# Tuning a minibinder against kynurenine formamidase

The starting design was a 94-residue minibinder that laid two strands along the strands of its target, kynurenine formamidase, and set helices against the neighbouring surface.

Target sequence: MFGPGIVFDMTHKQDGEEIGVADLTNALSKIGVQLSPGTIAMIRTGRDRFQGQPDYWKLGTGVSAAATEWLIDHGVRVMGIDQWGWDLPFHHQIRRSKSEGRNDLFWAGHLVGRRKPYWHIEQLRGLDALPAQGFDVGIFPLRLKGASAAPARVVGFLYD

Starting binder: HKRRLVDLSKDSIINFQGSEADREYNNADYDVVDILFNPEKFKQAMRFLDRALSSIMEAYAKKKGKEVEELDPEDLREVAKIWDRKAAKGKLSI

Predicted structure:
């Protein structure tokens, strides 16, 4: 898997907040680019700074089902995030599920794939070393027999 | 001009999100669970990926008469295809 990368800066989002479609379109407007098919979307939350700490899995934002589907509908098949999970941390998901009376909101970003297949990469780091656009991304997974998840080396390619 | 590599992964996991028919199993193999949830085996897997990528890039560059730093986006796309073919043939395993 290889393609042009875009970094979506979401470092302003608080823990427990979702990343919605408006957050993605606002980020693109600030960069001054349009999303093209084959783009690899990198969601920068800044929570990679907590990797290795006991509470890492409890920290962060989450990409909403609507935002996930929006990326897929714009030709993004591979997307990544620099925190433990793609969706909101588990306790925020439970709280939202109970307050809204909807069990279908649990892992909602993951579950978009049941209708529209895609890849997401979790636990990235170092997105702050990338420009917002003008780089390529390569993903080199270890293929594990019978698995839908694998360790992967992810590399940004900067030119000049 | 020069190309620079930025490593974006330390503990990174890629997930395929698709229909049940697009996945080989609903349940992981024991070896899969052992690798994903054993920190030492996960680190070994990541070191293997680093060596394998470097080896494939170096071999490709040599075949093209280039230095590794001279590989352009089309070259790197071909390297990624070589990776996928080796993975499909089971030639990328620890």
């Amino acid at each position: 898997m290889f393609g042009p990368g875009i970094v979506f800066d979401m470092t302003h989002k608080q823990d427990g907040e979702e990343i919605g479609v408006a957050d993605l379109t606002n980020a693109l407007s600030k960069i001054g680019v349009q999303l093209s098919p084959g783009t690899i979307a990198m969601i920068r939350t800044g929570r990679d700074r907590f990797q290795g700490q006991p509470d890492y899995w409890k920290l962060g934002t989450g990409v909403s089902a609507a935002a996930t589907e929006w990326l897929i509908d714009h030709g993004v098949r591979v997307m990544g995030i620099d925190q433990w999970g793609w969706d909101l941390p588990f306790h925020h998901q439970i709280r939202r599920s109970k307050s809204e009376g909807r069990n279908d909101l649990f892992w909602a970003g993951h579950l978009v794939g049941r209708r529209k297949p895609y890849w997401h990469i979790e636990q990235l780091r170092g997105l702050d070393a990338l420009p917002a656009q003008g780089f390529d991304v390569g993903i080199f997974p270890l293929r594990l027999k019978g698995a839908s998840a694998a360790p992967a080396r992810v590399v940004g390619f900067l030119y000049d | 001009h020069k190309r620079r590599l930025v490593d974006l992964s330390k503990d990174s996991i890629i997930n395929f999100q698709g229909s049940e028919a697009d996945r080989e199993y609903n349940n992981a193999d024991y070896d899969v669970v052992d690798i994903l949830f054993n920190p030492e085996k996960f680190k070994q897997a990541m070191r293997f990926l680093d060596r394998a990528l470097s080896s494939i890039m170096e071999a490709y560059a040599k075949k093209k008469g280039k230095e590794v730093e001279e590989l352009d986006p089309e070259d790197l796309r071909e390297v990624a295809k070589i990776w996928d073919r080796k993975a499909a043939k089971g030639k990328l395993s620890i």

The binder's first strand and following loop paired with the target's Val154–Asp160 stretch, placing Leu8 among hydrophobic side chains. Its second strand ran between the target's Tyr118–Glu122 and Ser148–Ala152 segments, while its helices covered target Phe140, Leu142, Pro151 and Phe157. Residues numbered above 94 always belong to the target.

All structures and binding changes here were computed, not measured.

## Step 1: Ser9Leu, Ser12Ala and Trp83Tyr

Introducing Ser9Leu, Ser12Ala and Trp83Tyr left predicted affinity about the same. In the binder's loop, Leu9 reached target Leu124, while Ala12 gave up serine's hydrogen bond to the Gln123 backbone. Tyr83 lay against Phe140 and Pro141 much as tryptophan had. Gains and losses may have cancelled, and the starting design stayed the running best.

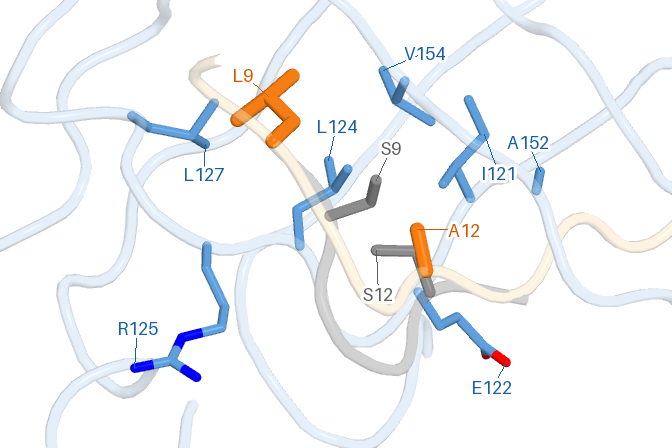
Ser9Leu and Ser12Ala, with old side chains gray and new ones orange, near target Leu124, Ala152 and Val154 in blue. Each close-up shows one of several predicted models, with close polar atoms joined by dashes; the discussion ignores those that don't recur across predictions.

## Step 2: Asp11Tyr

With Asp11Tyr in the binder, predicted affinity rose. This loop aspartate had only grazed target Gln123, whereas tyrosine rested against target Gln51. The larger ring probably filled unused space, and binder Ala45 and Met46 also gained contacts with Pro151 and Arg153, respectively. This became the running best.

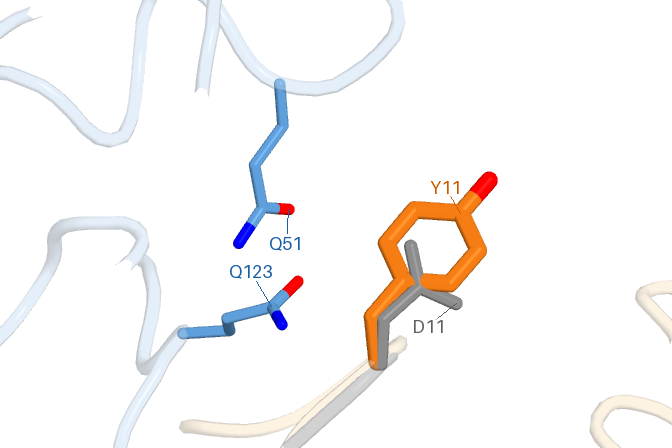
Asp11Tyr with target Gln51 and Gln123.

## Step 3: Leu8Phe, Arg23Asp and Ala45Leu

Once Leu8Phe, Arg23Asp and Ala45Leu were introduced, the modelled interaction weakened. Phe8 kept leucine's contacts and added target Gly126 and Gly156. In the helices, Asp23 lost arginine's contact with Ser148, and Leu45 reached Leu142 as binder Phe48 left it. The bulkier residues may have displaced useful neighbours, but no change was tested alone. All three were dropped.

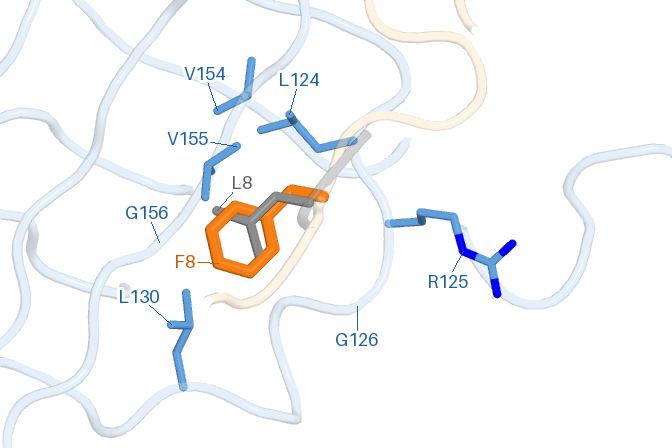
Leu8Phe among target Gly126, Leu130, Val154 and Gly156.

## Step 4: Gln17Arg, Glu24Lys and Ala28Gly

Carrying Gln17Arg, Glu24Lys and Ala28Gly, the binder was predicted to bind better than the running best. On the second strand, Arg17 preserved glutamine's packing and backbone pairing and added hydrogen bonds to target His110 and His120, plausibly through its longer reach and extra donors.

Lys24, in the first helix, forfeited glutamate's salt bridge to Arg143, and Gly28 lost a marginal loop contact with Gly146. Binder Ala21 meanwhile settled against Ala147 and Ser148. Arginine is a tempting explanation, but the gain belongs to the set, which was carried forward whole.

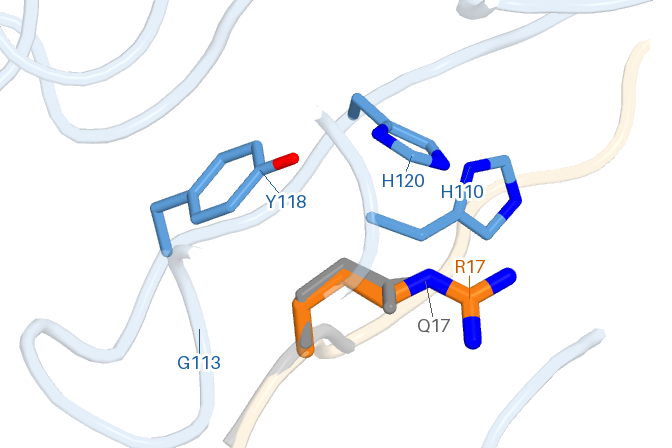
Gln17Arg beside target His110, Tyr118 and His120.

## Step 5: Arg4Pro, Leu49Ile and Leu76Met

Arg4Pro, Leu49Ile and Leu76Met together impaired predicted binding. Pro4 lost arginine's salt bridge to target Asp160, and binder Lys2 lost its backbone bond to the same residue, suggesting that proline frayed the first strand. In the helices, Ile49 traded Arg153 for Pro151, while Met76 held Phe157 but released target Phe2 and Tyr159. None was kept.

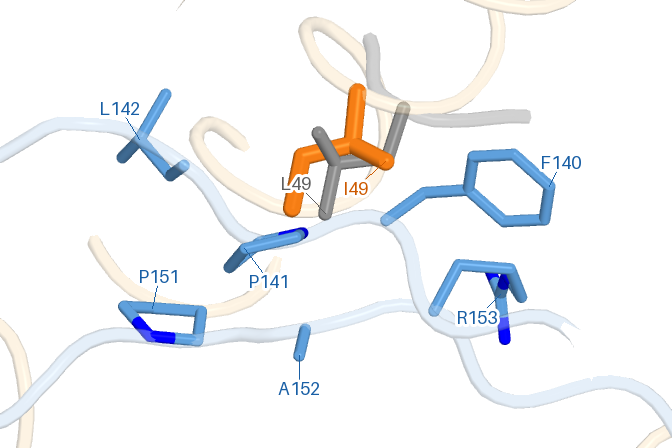
Leu49Ile near target Leu142, Pro151, Ala152 and Arg153.

## Step 6: Val6Tyr

Introducing Val6Tyr made little difference to computed affinity. The tyrosine kept the first strand's backbone bond to target Gly156, still lay against Leu130 and Leu158, and reached Ala129. The site apparently accepted extra bulk without rewarding it, so valine stayed.

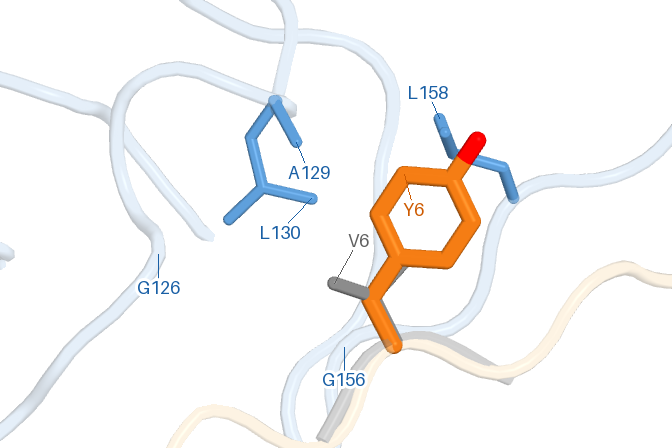
Val6Tyr with target Ala129, Leu130 and Leu158.

## Step 7: Asp22Glu

When the binder carried Asp22Glu, its expected affinity held steady. Both acids in this first-helix position merely brushed target Ser148, so an extra methylene probably had little to work with. The running best stood.

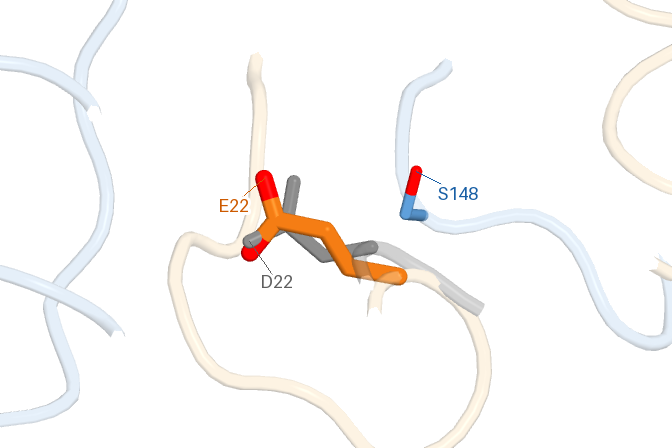
Asp22Glu beside target Ser148.

## Step 8: Arg4Pro, Leu49Ile and Leu76Tyr

Once Arg4Pro, Leu49Ile and Leu76Tyr were in place, the predicted interaction weakened. Unlike methionine, Tyr76 retained target Phe2 as well as Phe157, though it too lost Tyr159. The salt bridge and backbone bond to Asp160 vanished again, and Ile49 again left Arg153. The shared Pro4 and Ile49 are natural suspects, although both replacements for Leu76 could also have hurt. The set was discarded.

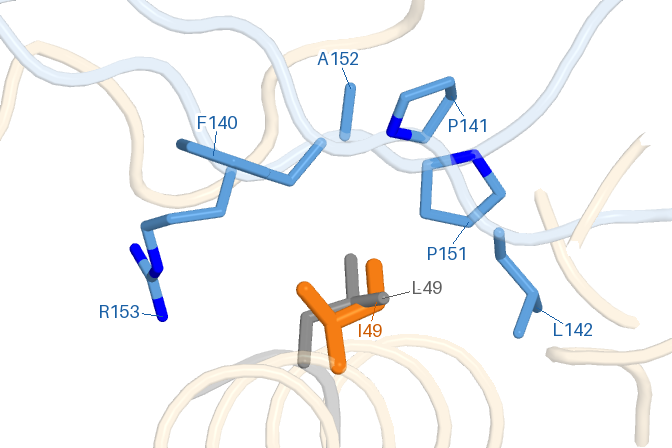
Leu49Ile amid target Phe140, Leu142, Pro151 and Arg153.

## Step 9: Arg3Met

Carrying Arg3Met, the binder improved on the running best in modelled binding. Methionine lay against target Phe157 and Tyr159 just as arginine had, so the contacts don't explain the gain. An uncharged, flexible side chain on the first strand may simply suit that aromatic patch better. Met3 was carried forward.

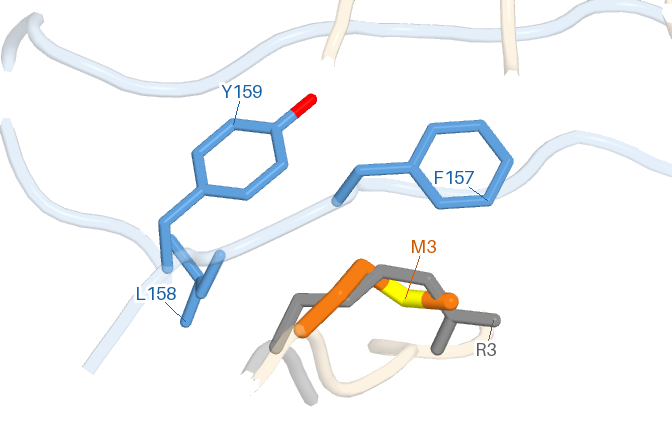
Arg3Met next to target Phe157, Leu158 and Tyr159.

## Step 10: Leu8Ile

Leu8Ile did not appreciably move predicted binding. Isoleucine preserved the loop's backbone bonds to target Arg125 and Val154 and its packing with Leu127, Leu130, Val154 and Val155, adding Leu124. The pocket seemed to accept either aliphatic shape, and leucine remained.

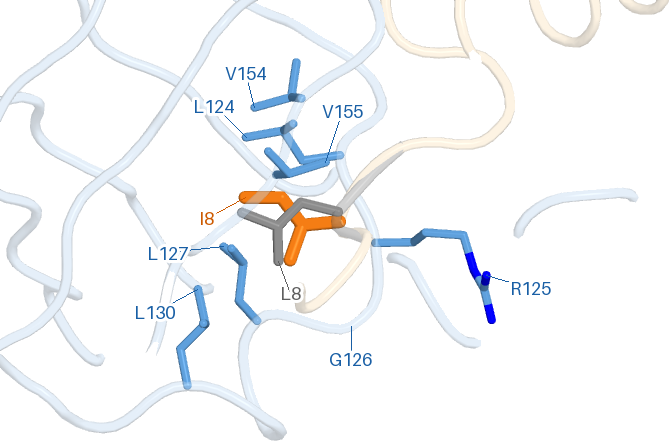
Leu8Ile among target Leu124, Leu127, Leu130 and Val154.

## Step 11: Val6Ile

Introducing Val6Ile left computed affinity essentially unchanged. Ile6 maintained the strand pairing and contact with target Leu158, gaining Ala129 while losing its packing with Leu130 and Gly156. That looked like an even trade, and valine was retained.

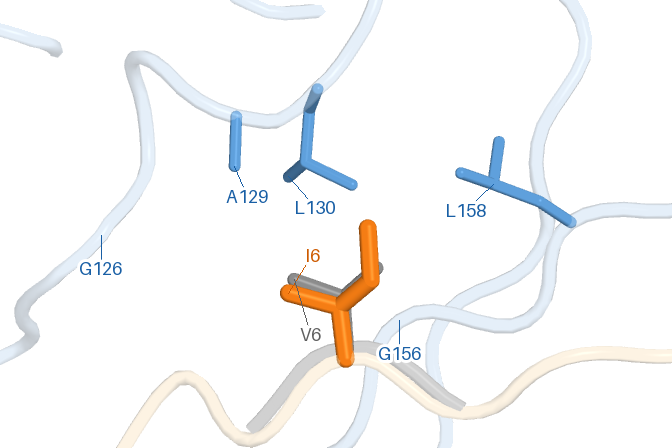
Val6Ile near target Ala129, Leu130, Gly156 and Leu158.

## Step 12: Trp83Glu

With Trp83Glu in the binder, predicted affinity fell. From the fourth helix, tryptophan had covered target Phe140 and Pro141 and hydrogen-bonded to the Pro141 backbone. Glutamate touched only Phe140. A carboxylate offers neither a broad nonpolar face nor a hydrogen-bond donor, whereas the tyrosine tolerated in step 1 offered both, which may explain the difference. Despite a new salt bridge from binder Asp84 to Arg143, the change was not kept.

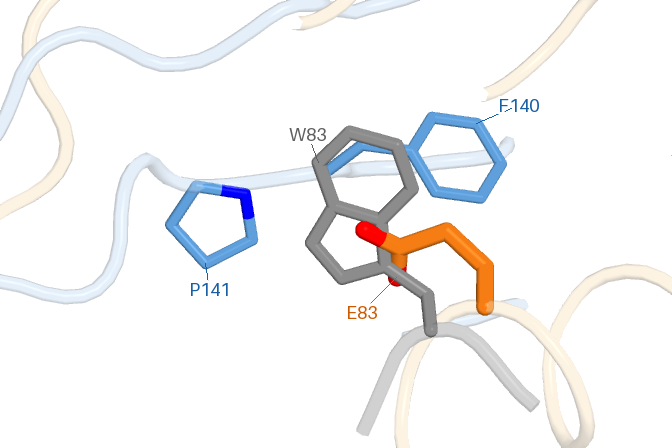
Trp83Glu beside target Phe140 and Pro141.

## Step 13: Asp7Glu, Arg77Ser and Leu92His

After Asp7Glu, Arg77Ser and Leu92His went in, the modelled interaction weakened. Glu7 kept the first strand's salt bridge, by then with target Arg153, and His92 kept the tail's backbone bond to Arg143. In the fourth helix, Ser77 still touched target Phe2 but lost arginine's hydrogen bond to its backbone. That loss may have contributed, though the contacts identify no clear cause. The running best stood.

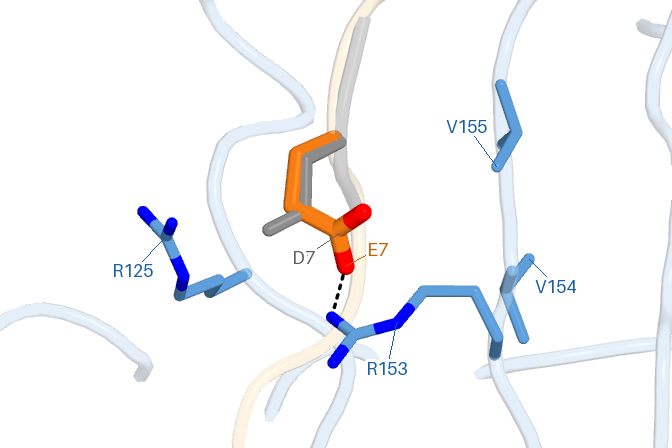
Asp7Glu with target Arg125 and Arg153.

## Step 14: Pro73Tyr

Carrying Pro73Tyr, the binder roughly matched the running best in predicted binding. This fourth-helix position exchanged target Tyr159 for target Phe2 and Asp136, apparently relocating contact without net benefit. Binder Arg77 lost its hydrogen bond here too, so that loss need not always be costly. Proline stayed.

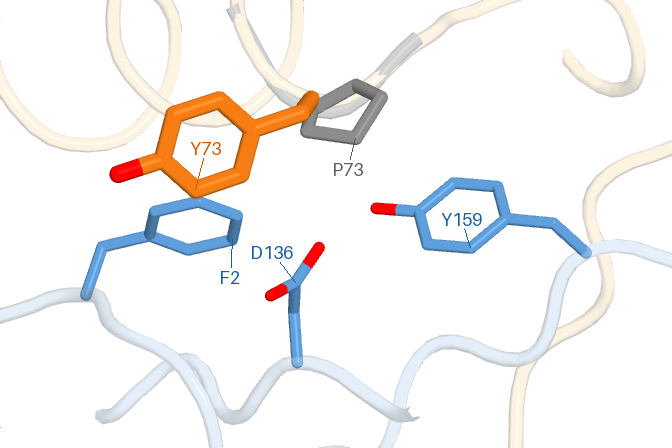
Pro73Tyr near target Phe2, Asp136 and Tyr159.

## Step 15: Met3Ile, Leu8Asp and Ile14Lys

Met3Ile, Leu8Asp and Ile14Lys together severely impaired predicted binding. Ile3 hardly reached the target, and Asp8 lost leucine's pocket and both backbone bonds. Ile14 had nestled among target Met1, Trp119, Ile121 and Ala152, but Lys14 met only Gln123. Binder Ser12 and Asn15 lost backbone pairing as well. Putting charges into two hydrophobic sites probably disrupted the strand arrangement, though individual effects cannot be separated. All three were dropped.

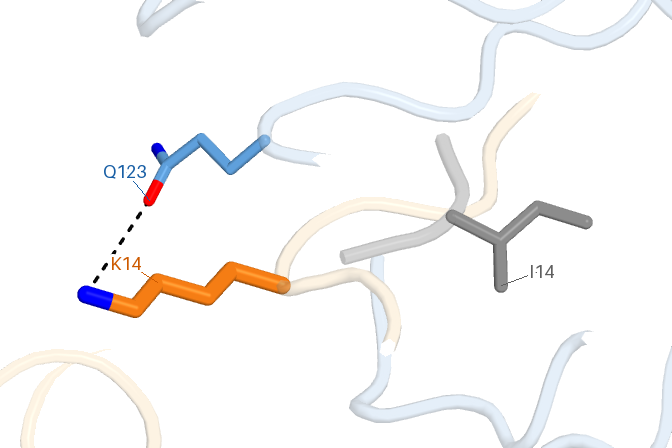
Ile14Lys near target Gln123, with the old binder laid onto the new pose.

## The final design

The overall best came from step 9 and carried Arg3Met, Asp11Tyr, Gln17Arg, Glu24Lys and Ala28Gly. It was predicted to bind far better than the start, with a confidently modelled interface.

Final binder: HKMRLVDLSKYSIINFRGSEADRKYNNGDYDVVDILFNPEKFKQAMRFLDRALSSIMEAYAKKKGKEVEELDPEDLREVAKIWDRKAAKGKLSI

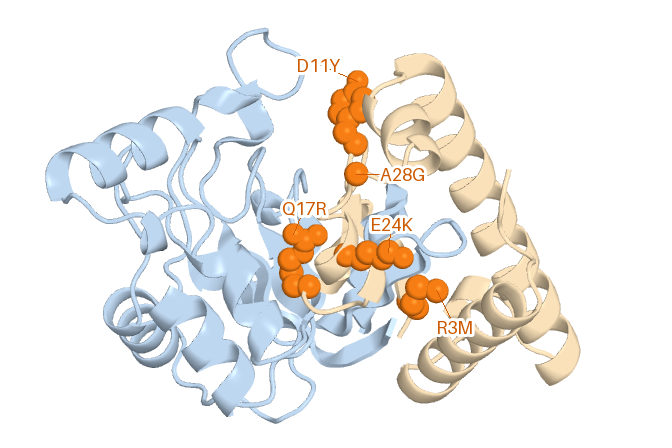
The final complex, with the target pale blue, the binder pale orange and side chains that differ from the start as orange spheres.

## What this target wants

The predictions favor two backbone-paired binder strands, anchored by aliphatic residues at positions 8 (leucine or isoleucine) and 14. Around them, they favor methionine at 3 against target Phe157 and Tyr159, and tyrosine at 11 against target Gln51. Arg17 near the target's histidines is also favored, though it was tested only with Lys24 and Gly28. On the helical side, they favor an aromatic hydrogen-bond donor at 83, and the best design kept leucines at 49 and 76.

They argue against glutamate at 83 and, on evidence from combined changes, against charges at 8 and 14 or proline at 4. Extra bulk at 6, 22 or 73 brought no predicted benefit: touching more of the target was not enough in itself.